# Single replacements in a nanobody against the toxin RelE

The target was the addiction module toxin RelE from Pseudomonadota: MARVEWTKHALKQLKSIPGNYRKAISEKISMLQRYPALVANLDIKKMAGGEGEFRMRVGDYRVIYRIENGEPVVITIQRIARRTSTTY

The starting nanobody, numbered sequentially along its chain, was: EVQLVESGGGLVQPGGSLRLSCTASGMISEILYMGWYRQAPGNQRELAATISNKGRPYYADSVKGRFTISRDKNTVYLQMNSLKPEDTAVYYCHLLFTDEDDRVKEYWGQGTQVTVSS

Folding the sequences together gives this model.
Amino acid sequence: MARVEWTKHALKQLKSIPGNYRKAISEKISMLQRYPALVANLDIKKMAGGEGEFRMRVGDYRVIYRIENGEPVVITIQRIARRTSTTY
Amino acid sequence: EVQLVESGGGLVQPGGSLRLSCTASGMISEILYMGWYRQAPGNQRELAATISNKGRPYYADSVKGRFTISRDKNTVYLQMNSLKPEDTAVYYCHLLFTDEDDRVKEYWGQGTQVTVSS
């Protein structure tokens, strides 16, 4: 099981998101605790140019997170941003 | 298409050893993790051991000291020593990987039976 941690930036972003979307995002993030097993319907891509950064889409939002291997594995939510244009 | 080829299961007496192997092939851009999960009758599938793309192993408490996971390229191995009846289960190879579009996906093997009995 993985431990989920949050940057201050990501927490601030989450609090600014409307309540129904915030609940959906929180639920999908809690599913990351099963890492490395994935739960069906997670939409995850590995991001280029970085050490272990990943993007998970939840509706109109994307959750950017890093994975640090260890005991336990730590997943750090870096930022949450609304999708506004074509994704690279 | 992704494929996992598993081998090495069987019937063994308590205290015996088995070595499982699993080779991943197909349209895989990067392997992130490989590992073994197991499911005994009436139980949920549980993690036994995993190994990351950097070679870091992880073991469930129930198998620590008896099982050793290792990886050579696209093949993961599970050396199972000092086997106990409670290790009896179907062992599933698990692959976490990226495809050509960098999507993170998982794939499960068909499973191999390990039976520890007198």

In the starting model, the binder's CDR3 ran alongside the target strand from Asp43 to Lys46. CDR1, CDR3 and the framework met the target loop from Tyr35 to Leu38, while CDR1 and CDR3 both reached target Phe54. CDR2 lay by the target loop from Asn69 to Glu71. Every structure and outcome here was computed, not measured.

## R103S

The R103S mutant was predicted to bind about as well as the starting design, the initial running best. In CDR3, Arg103 had formed a salt bridge with target Asp43 but sat near the like charges of target Lys45 and Arg55. Serine gave up both attraction and repulsion, which may have cancelled.

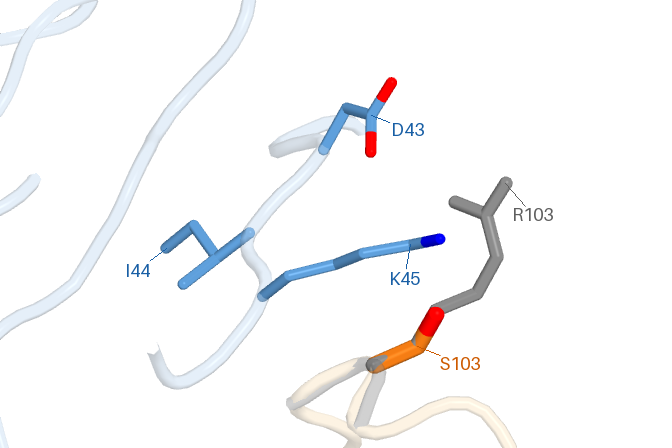
R103S, with the old side chain in gray, the new one in orange, and target Asp43, Ile44 and Lys45 in blue. Only one of the repeated predictions is pictured each time, with dashes for its possible hydrogen bonds; the discussion ignores those that don't recur across predictions.

## L32N

With L32N, predicted association deteriorated sharply. Leu32 in CDR1 had rested against target Phe54, and the mutant could not be placed reliably. A polar amide was probably a poor partner for that ring.

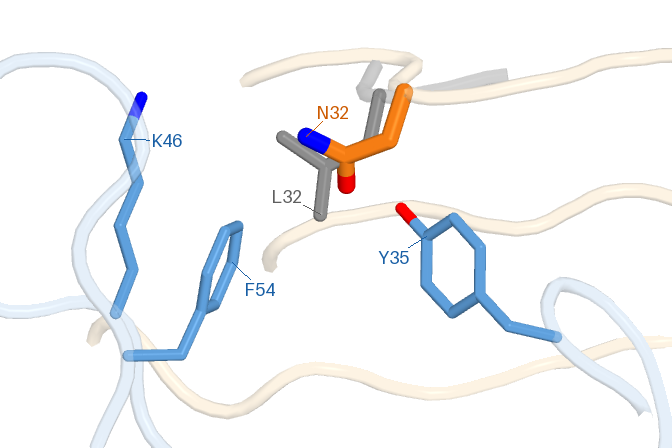
L32N with target Tyr35, Lys46 and Phe54.

## R103Y

According to the prediction, R103Y made the binder no better or worse at holding the target. Tyrosine kept the packing against target Lys45 without the salt bridge, again suggesting that arginine's charge brought little net benefit.

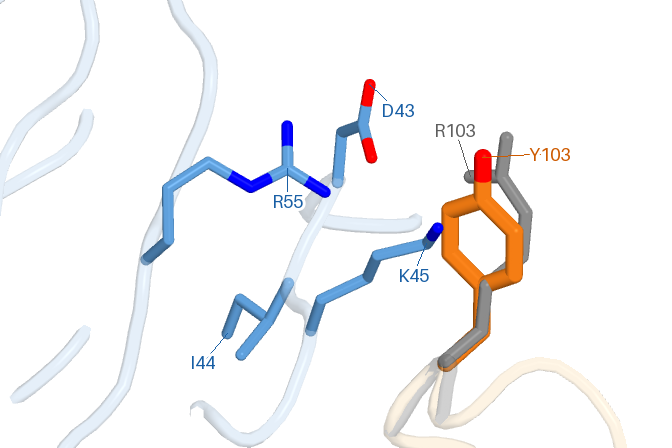
R103Y with target Asp43, Ile44, Lys45 and Arg55.

## E106D

E106D probably made no difference to modelled binding. Like glutamate, the shorter aspartate in CDR3 lay against target Leu38 and hydrogen-bonded to its backbone. Neither this nor the earlier replacements were kept.

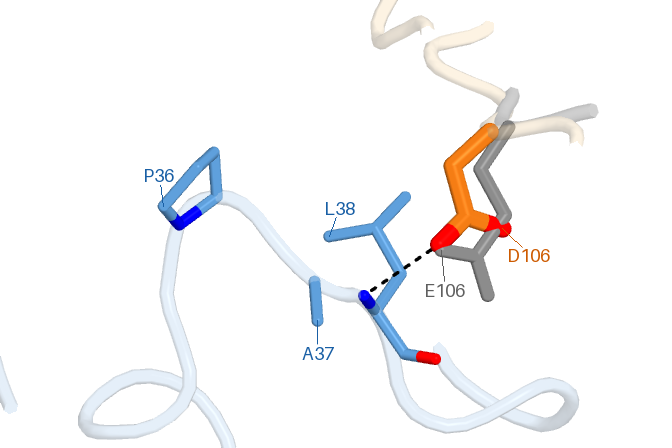
E106D with target Pro36, Ala37 and Leu38.

## L96E

The computed call on L96E was much weaker binding than the running best. Leu96 in CDR3 had nestled among target Tyr35, Pro36 and Leu38. Glutamate gave no dependable pose, plausibly because burying a charge in that nonpolar patch was costly.

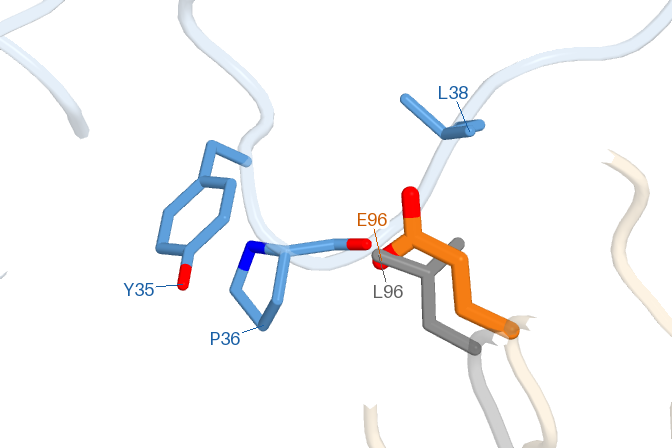
L96E with target Tyr35, Pro36 and Leu38.

## H94I

With H94I, predicted binding weakened greatly. His94, at the base of CDR3, had only grazed target Pro36 and Ala37, whereas isoleucine packed against Pro36. The contacts did not explain the loss.

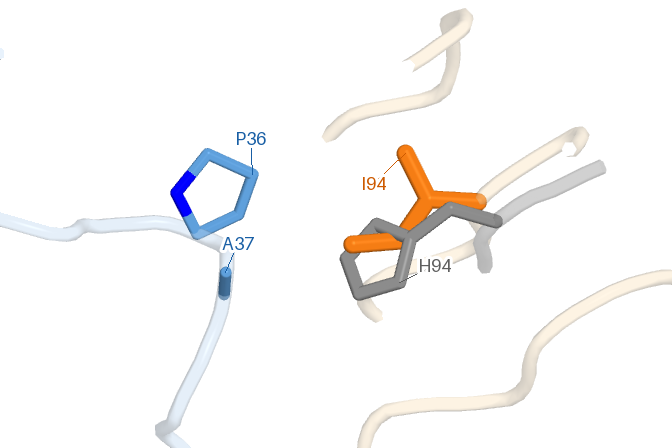
H94I with target Pro36 and Ala37.

## T50N

The T50N mutant was expected to bind worse. Both side chains at this CDR2 position merely brushed target Pro36. Elsewhere, binder Leu32 gained contact with target Lys46 and binder Tyr37 hydrogen-bonded to the backbone of target Ala37, leaving the decline unexplained.

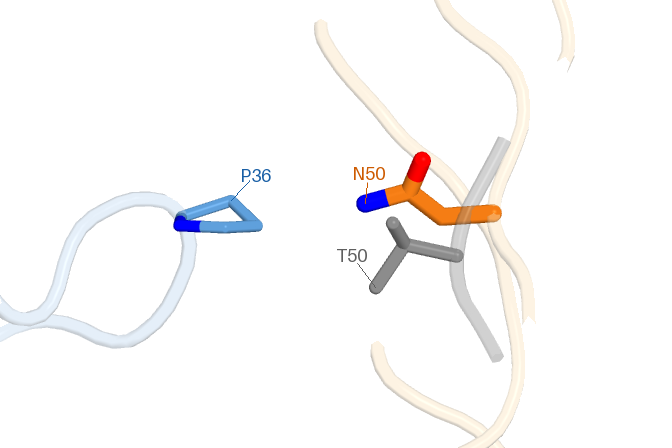
T50N with target Pro36.

## V104D

With V104D, modelled association fell steeply, and no convincing complex emerged. Val104 in CDR3 had paired backbone to backbone with target Ile44 while packing against Ile44, Lys45 and Phe54. A carboxylate likely suited this largely hydrophobic niche badly.

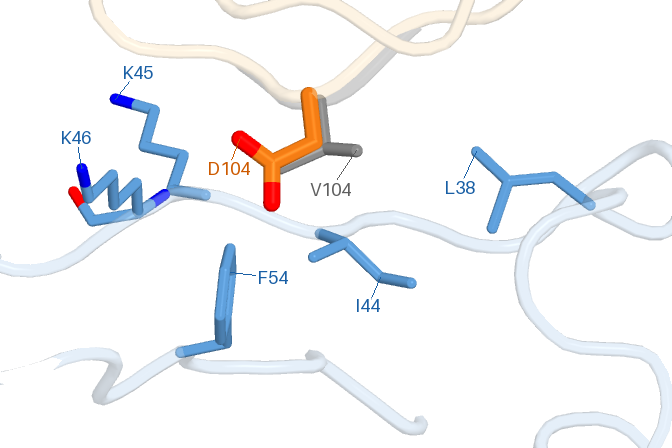
V104D laid onto the earlier design's pose, with target Ile44, Lys45 and Phe54.

## S52M

According to the prediction, S52M made the binder worse at holding the target. Ser52 in CDR2 had scarcely reached target Asn69; methionine packed against both Asn69 and Tyr35. However, binder Arg56 lost target Gly70 and binder Leu96 lost target Pro36, suggesting that the added bulk displaced neighbouring contacts.

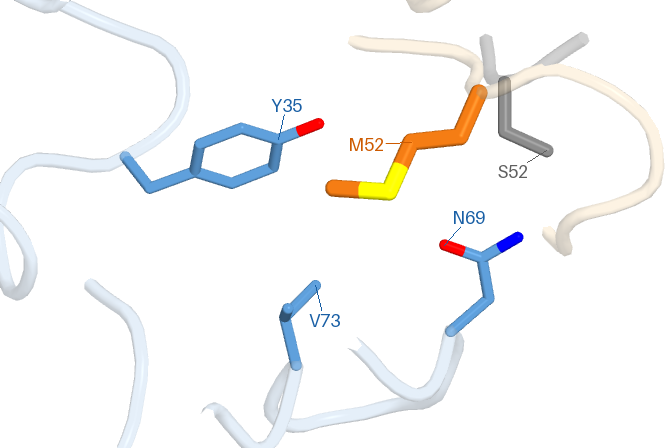
S52M with target Tyr35, Asn69 and Val73.

## V104Y

V104Y probably impaired binding severely, with the model finding no trustworthy pose. Tyrosine may have been too large for the space valine filled between target Ile44, Lys45 and Phe54.

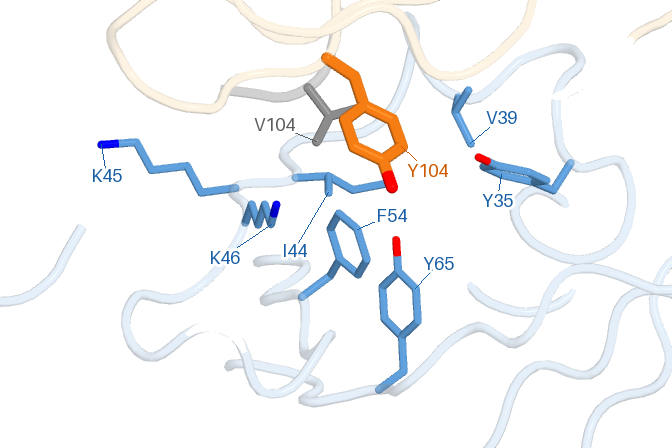
V104Y with target residues including Ile44, Lys45 and Phe54.

## T98D

For T98D, the computed call was far weaker binding. Thr98 in CDR3 had lain against target Lys46. Although aspartate might have been expected to attract that lysine, the mutant's placement was uncertain. A close fit to the lysine's hydrocarbon stem may have mattered more than opposite charge.

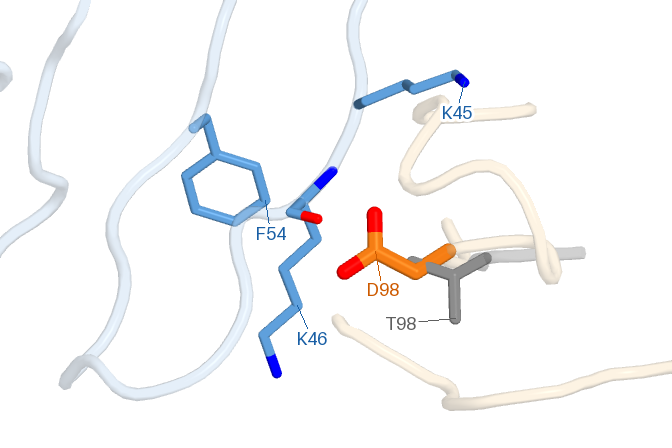
T98D laid onto the earlier design's pose, with target Lys45, Lys46 and Phe54.

## Y58L

With Y58L, predicted binding improved, and this mutant became the running best. Tyr58 in CDR2 had leaned on target Glu71; leucine instead met target Val73, plausibly a better hydrophobic match. Binder Tyr37 also gained the hydrogen bond to target Ala37, but that bond had appeared in R103S and T50N without any overall gain.

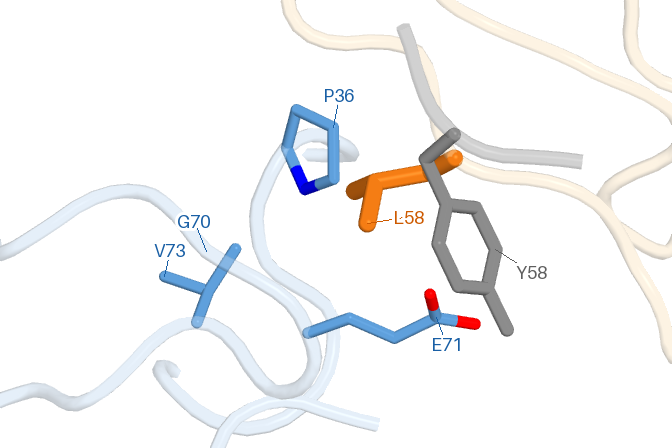
Y58L with target Pro36, Gly70, Glu71 and Val73.

## D102N

The D102N mutant was predicted to bind better still, making Y58L/D102N the running best. This CDR3 residue kept its backbone hydrogen bond with target Lys46. The replacement removed a negative charge at nearly constant size, but the unchanged contacts did not reveal why that helped.

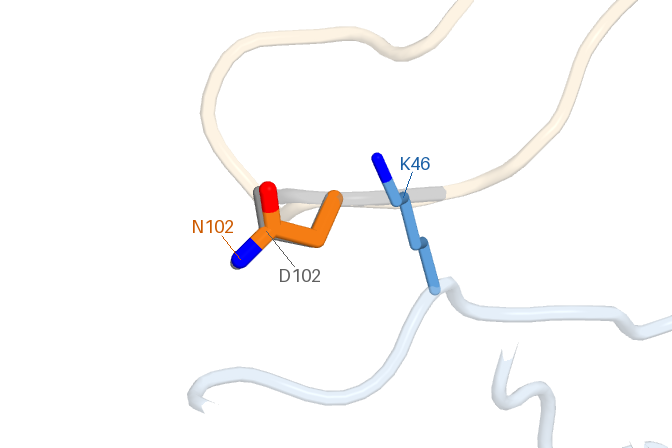
D102N with target Lys46.

## L96R

With L96R, computed association deteriorated markedly. Arginine still touched target Tyr35 and hydrogen-bonded to the backbone of target Pro36, but lost leucine's packing against Pro36 and Leu38. Together with L96E, this suggested that the patch disfavoured charge of either sign.

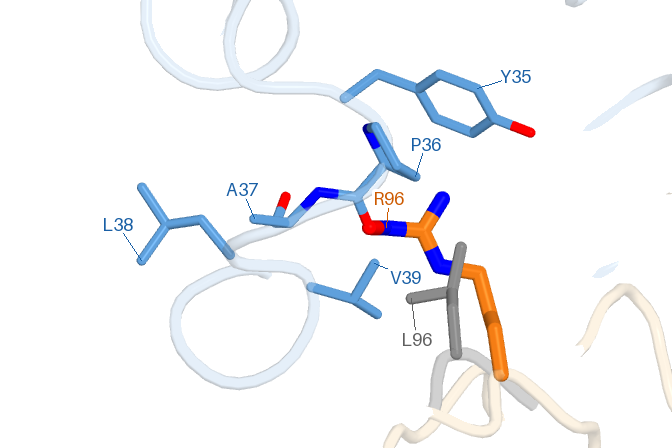
L96R with the target stretch from Tyr35 to Val39.

## V104A

According to the prediction, V104A made the binder much worse at holding the target. Alanine preserved the backbone bond and packing with target Ile44 but no longer reached target Lys45 or Phe54. Backbone pairing alone seemed insufficient: smaller, larger and charged replacements had all fared badly.

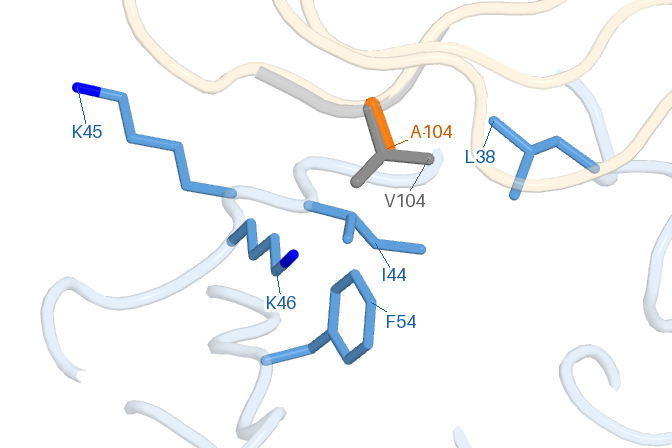
V104A with target Ile44, Lys45 and Phe54.

## L32Y

L32Y probably impaired modelled binding. Tyrosine still packed against target Phe54, but binder Thr98 lost contact with target Lys46. Given the larger loss with asparagine, the position appeared to need a nonpolar surface, ideally without an aromatic ring's bulk.

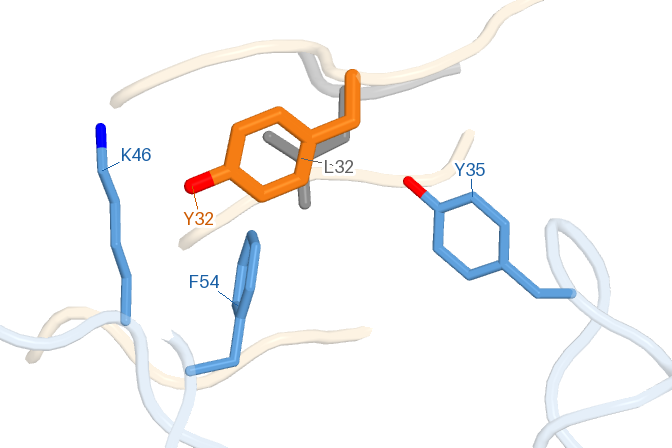
L32Y with target Tyr35, Lys46 and Phe54.

## L58K

The computed call on L58K was far weaker binding than the running best. In that design's model, Leu58 only skimmed target Pro36, Gly70, Glu71 and Val73. Lysine formed no salt bridge with Glu71, while binder Tyr33 lost its packing with target Asn69 and binder Tyr37 its bond to target Ala37. A compact nonpolar residue seemed to seat this edge better than tyrosine or lysine.

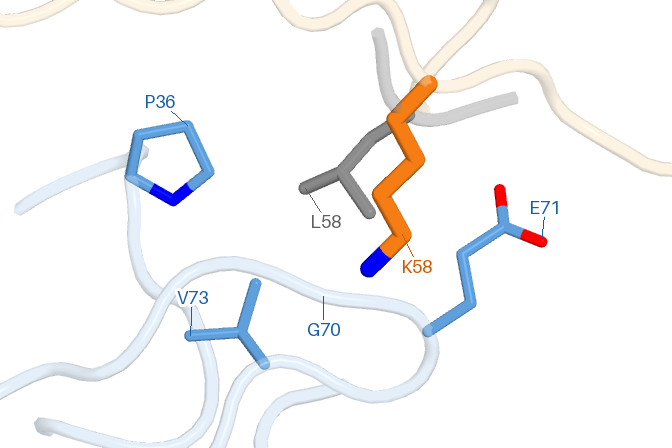
L58K with target Pro36, Gly70, Glu71 and Val73.

## Y33N

With Y33N, predicted binding improved, and Y33N/Y58L/D102N became the running best. Tyr33 in CDR1 had packed against target Tyr35, Pro36 and Asn69, also hydrogen-bonding to Asn69. Asparagine retained only Pro36, which binder Leu96 lost. However, binder Glu30, Leu47 and Ser52 gained packing against target Lys46, Pro36 and Asn69, respectively. Removing the ring may have let these surfaces settle closer.

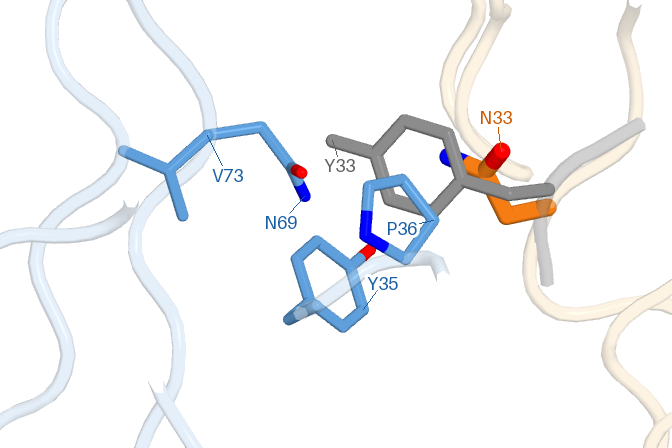
Y33N with target Tyr35, Pro36, Asn69 and Val73.

## T98I

The T98I mutant was expected to bind worse. Isoleucine still lay against target Lys46, and binder Leu96 regained target Pro36, but binder Glu30 lost its packing against Lys46. Taken with T98D, this suggested that a small, uncharged residue fitted best.

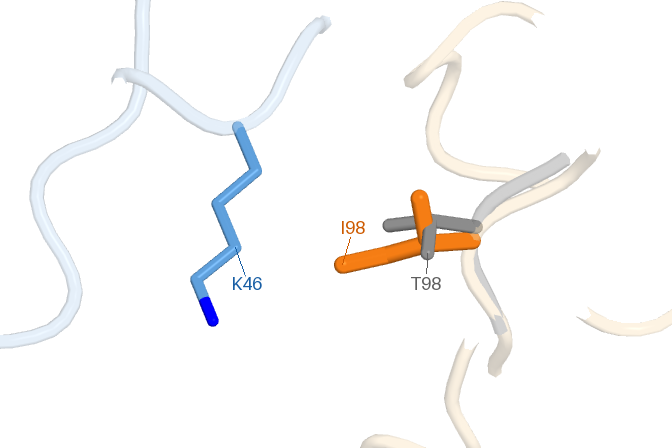
T98I with target Lys46.

## Y33N/Y58L/D102N

The best design overall was Y33N/Y58L/D102N, predicted to bind far better than the start, with a confidently modelled interface.

Its sequence was: EVQLVESGGGLVQPGGSLRLSCTASGMISEILNMGWYRQAPGNQRELAATISNKGRPLYADSVKGRFTISRDKNTVYLQMNSLKPEDTAVYYCHLLFTDEDNRVKEYWGQGTQVTVSS

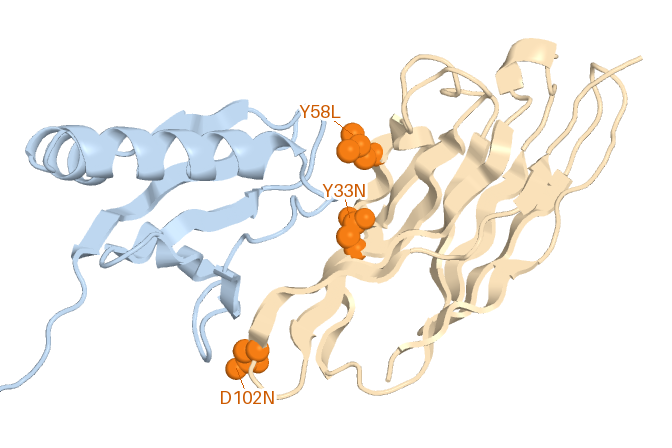
The whole final complex, with the target in pale blue, the binder in pale orange and the side chains that differ from the start as orange spheres.

## What the predictions favoured against RelE

The predictions favoured medium-sized hydrophobic side chains at the heart of the interface: binder Val104 against target Ile44, Lys45 and Phe54, binder Leu32 against Phe54, and binder Leu96 against target Tyr35 and Leu38. Along the target strand, they favoured the backbone pairing of binder residues 102 and 104, with neutral Asn102 and small Thr98 beside target Lys46. Salt bridges from binder Glu30 to target Lys46 and binder Lys64 to target Glu71 persisted but were never tested.

Around target Pro36 and the loop beginning at target Asn69, the models preferred modest side chains at binder Asn33, Thr50, Ser52 and Leu58, and histidine over isoleucine at binder position 94. Binder position 103 tolerated quite different residues, and 106 accepted either acid.

The changes to avoid, by these predictions, were charge at binder positions 58, 96, 98 and 104, a small polar residue at 32, shrinking 104, and added bulk at 32, 52, 98 or 104. Neither an extra contact nor a nearby opposite charge reliably improved computed binding.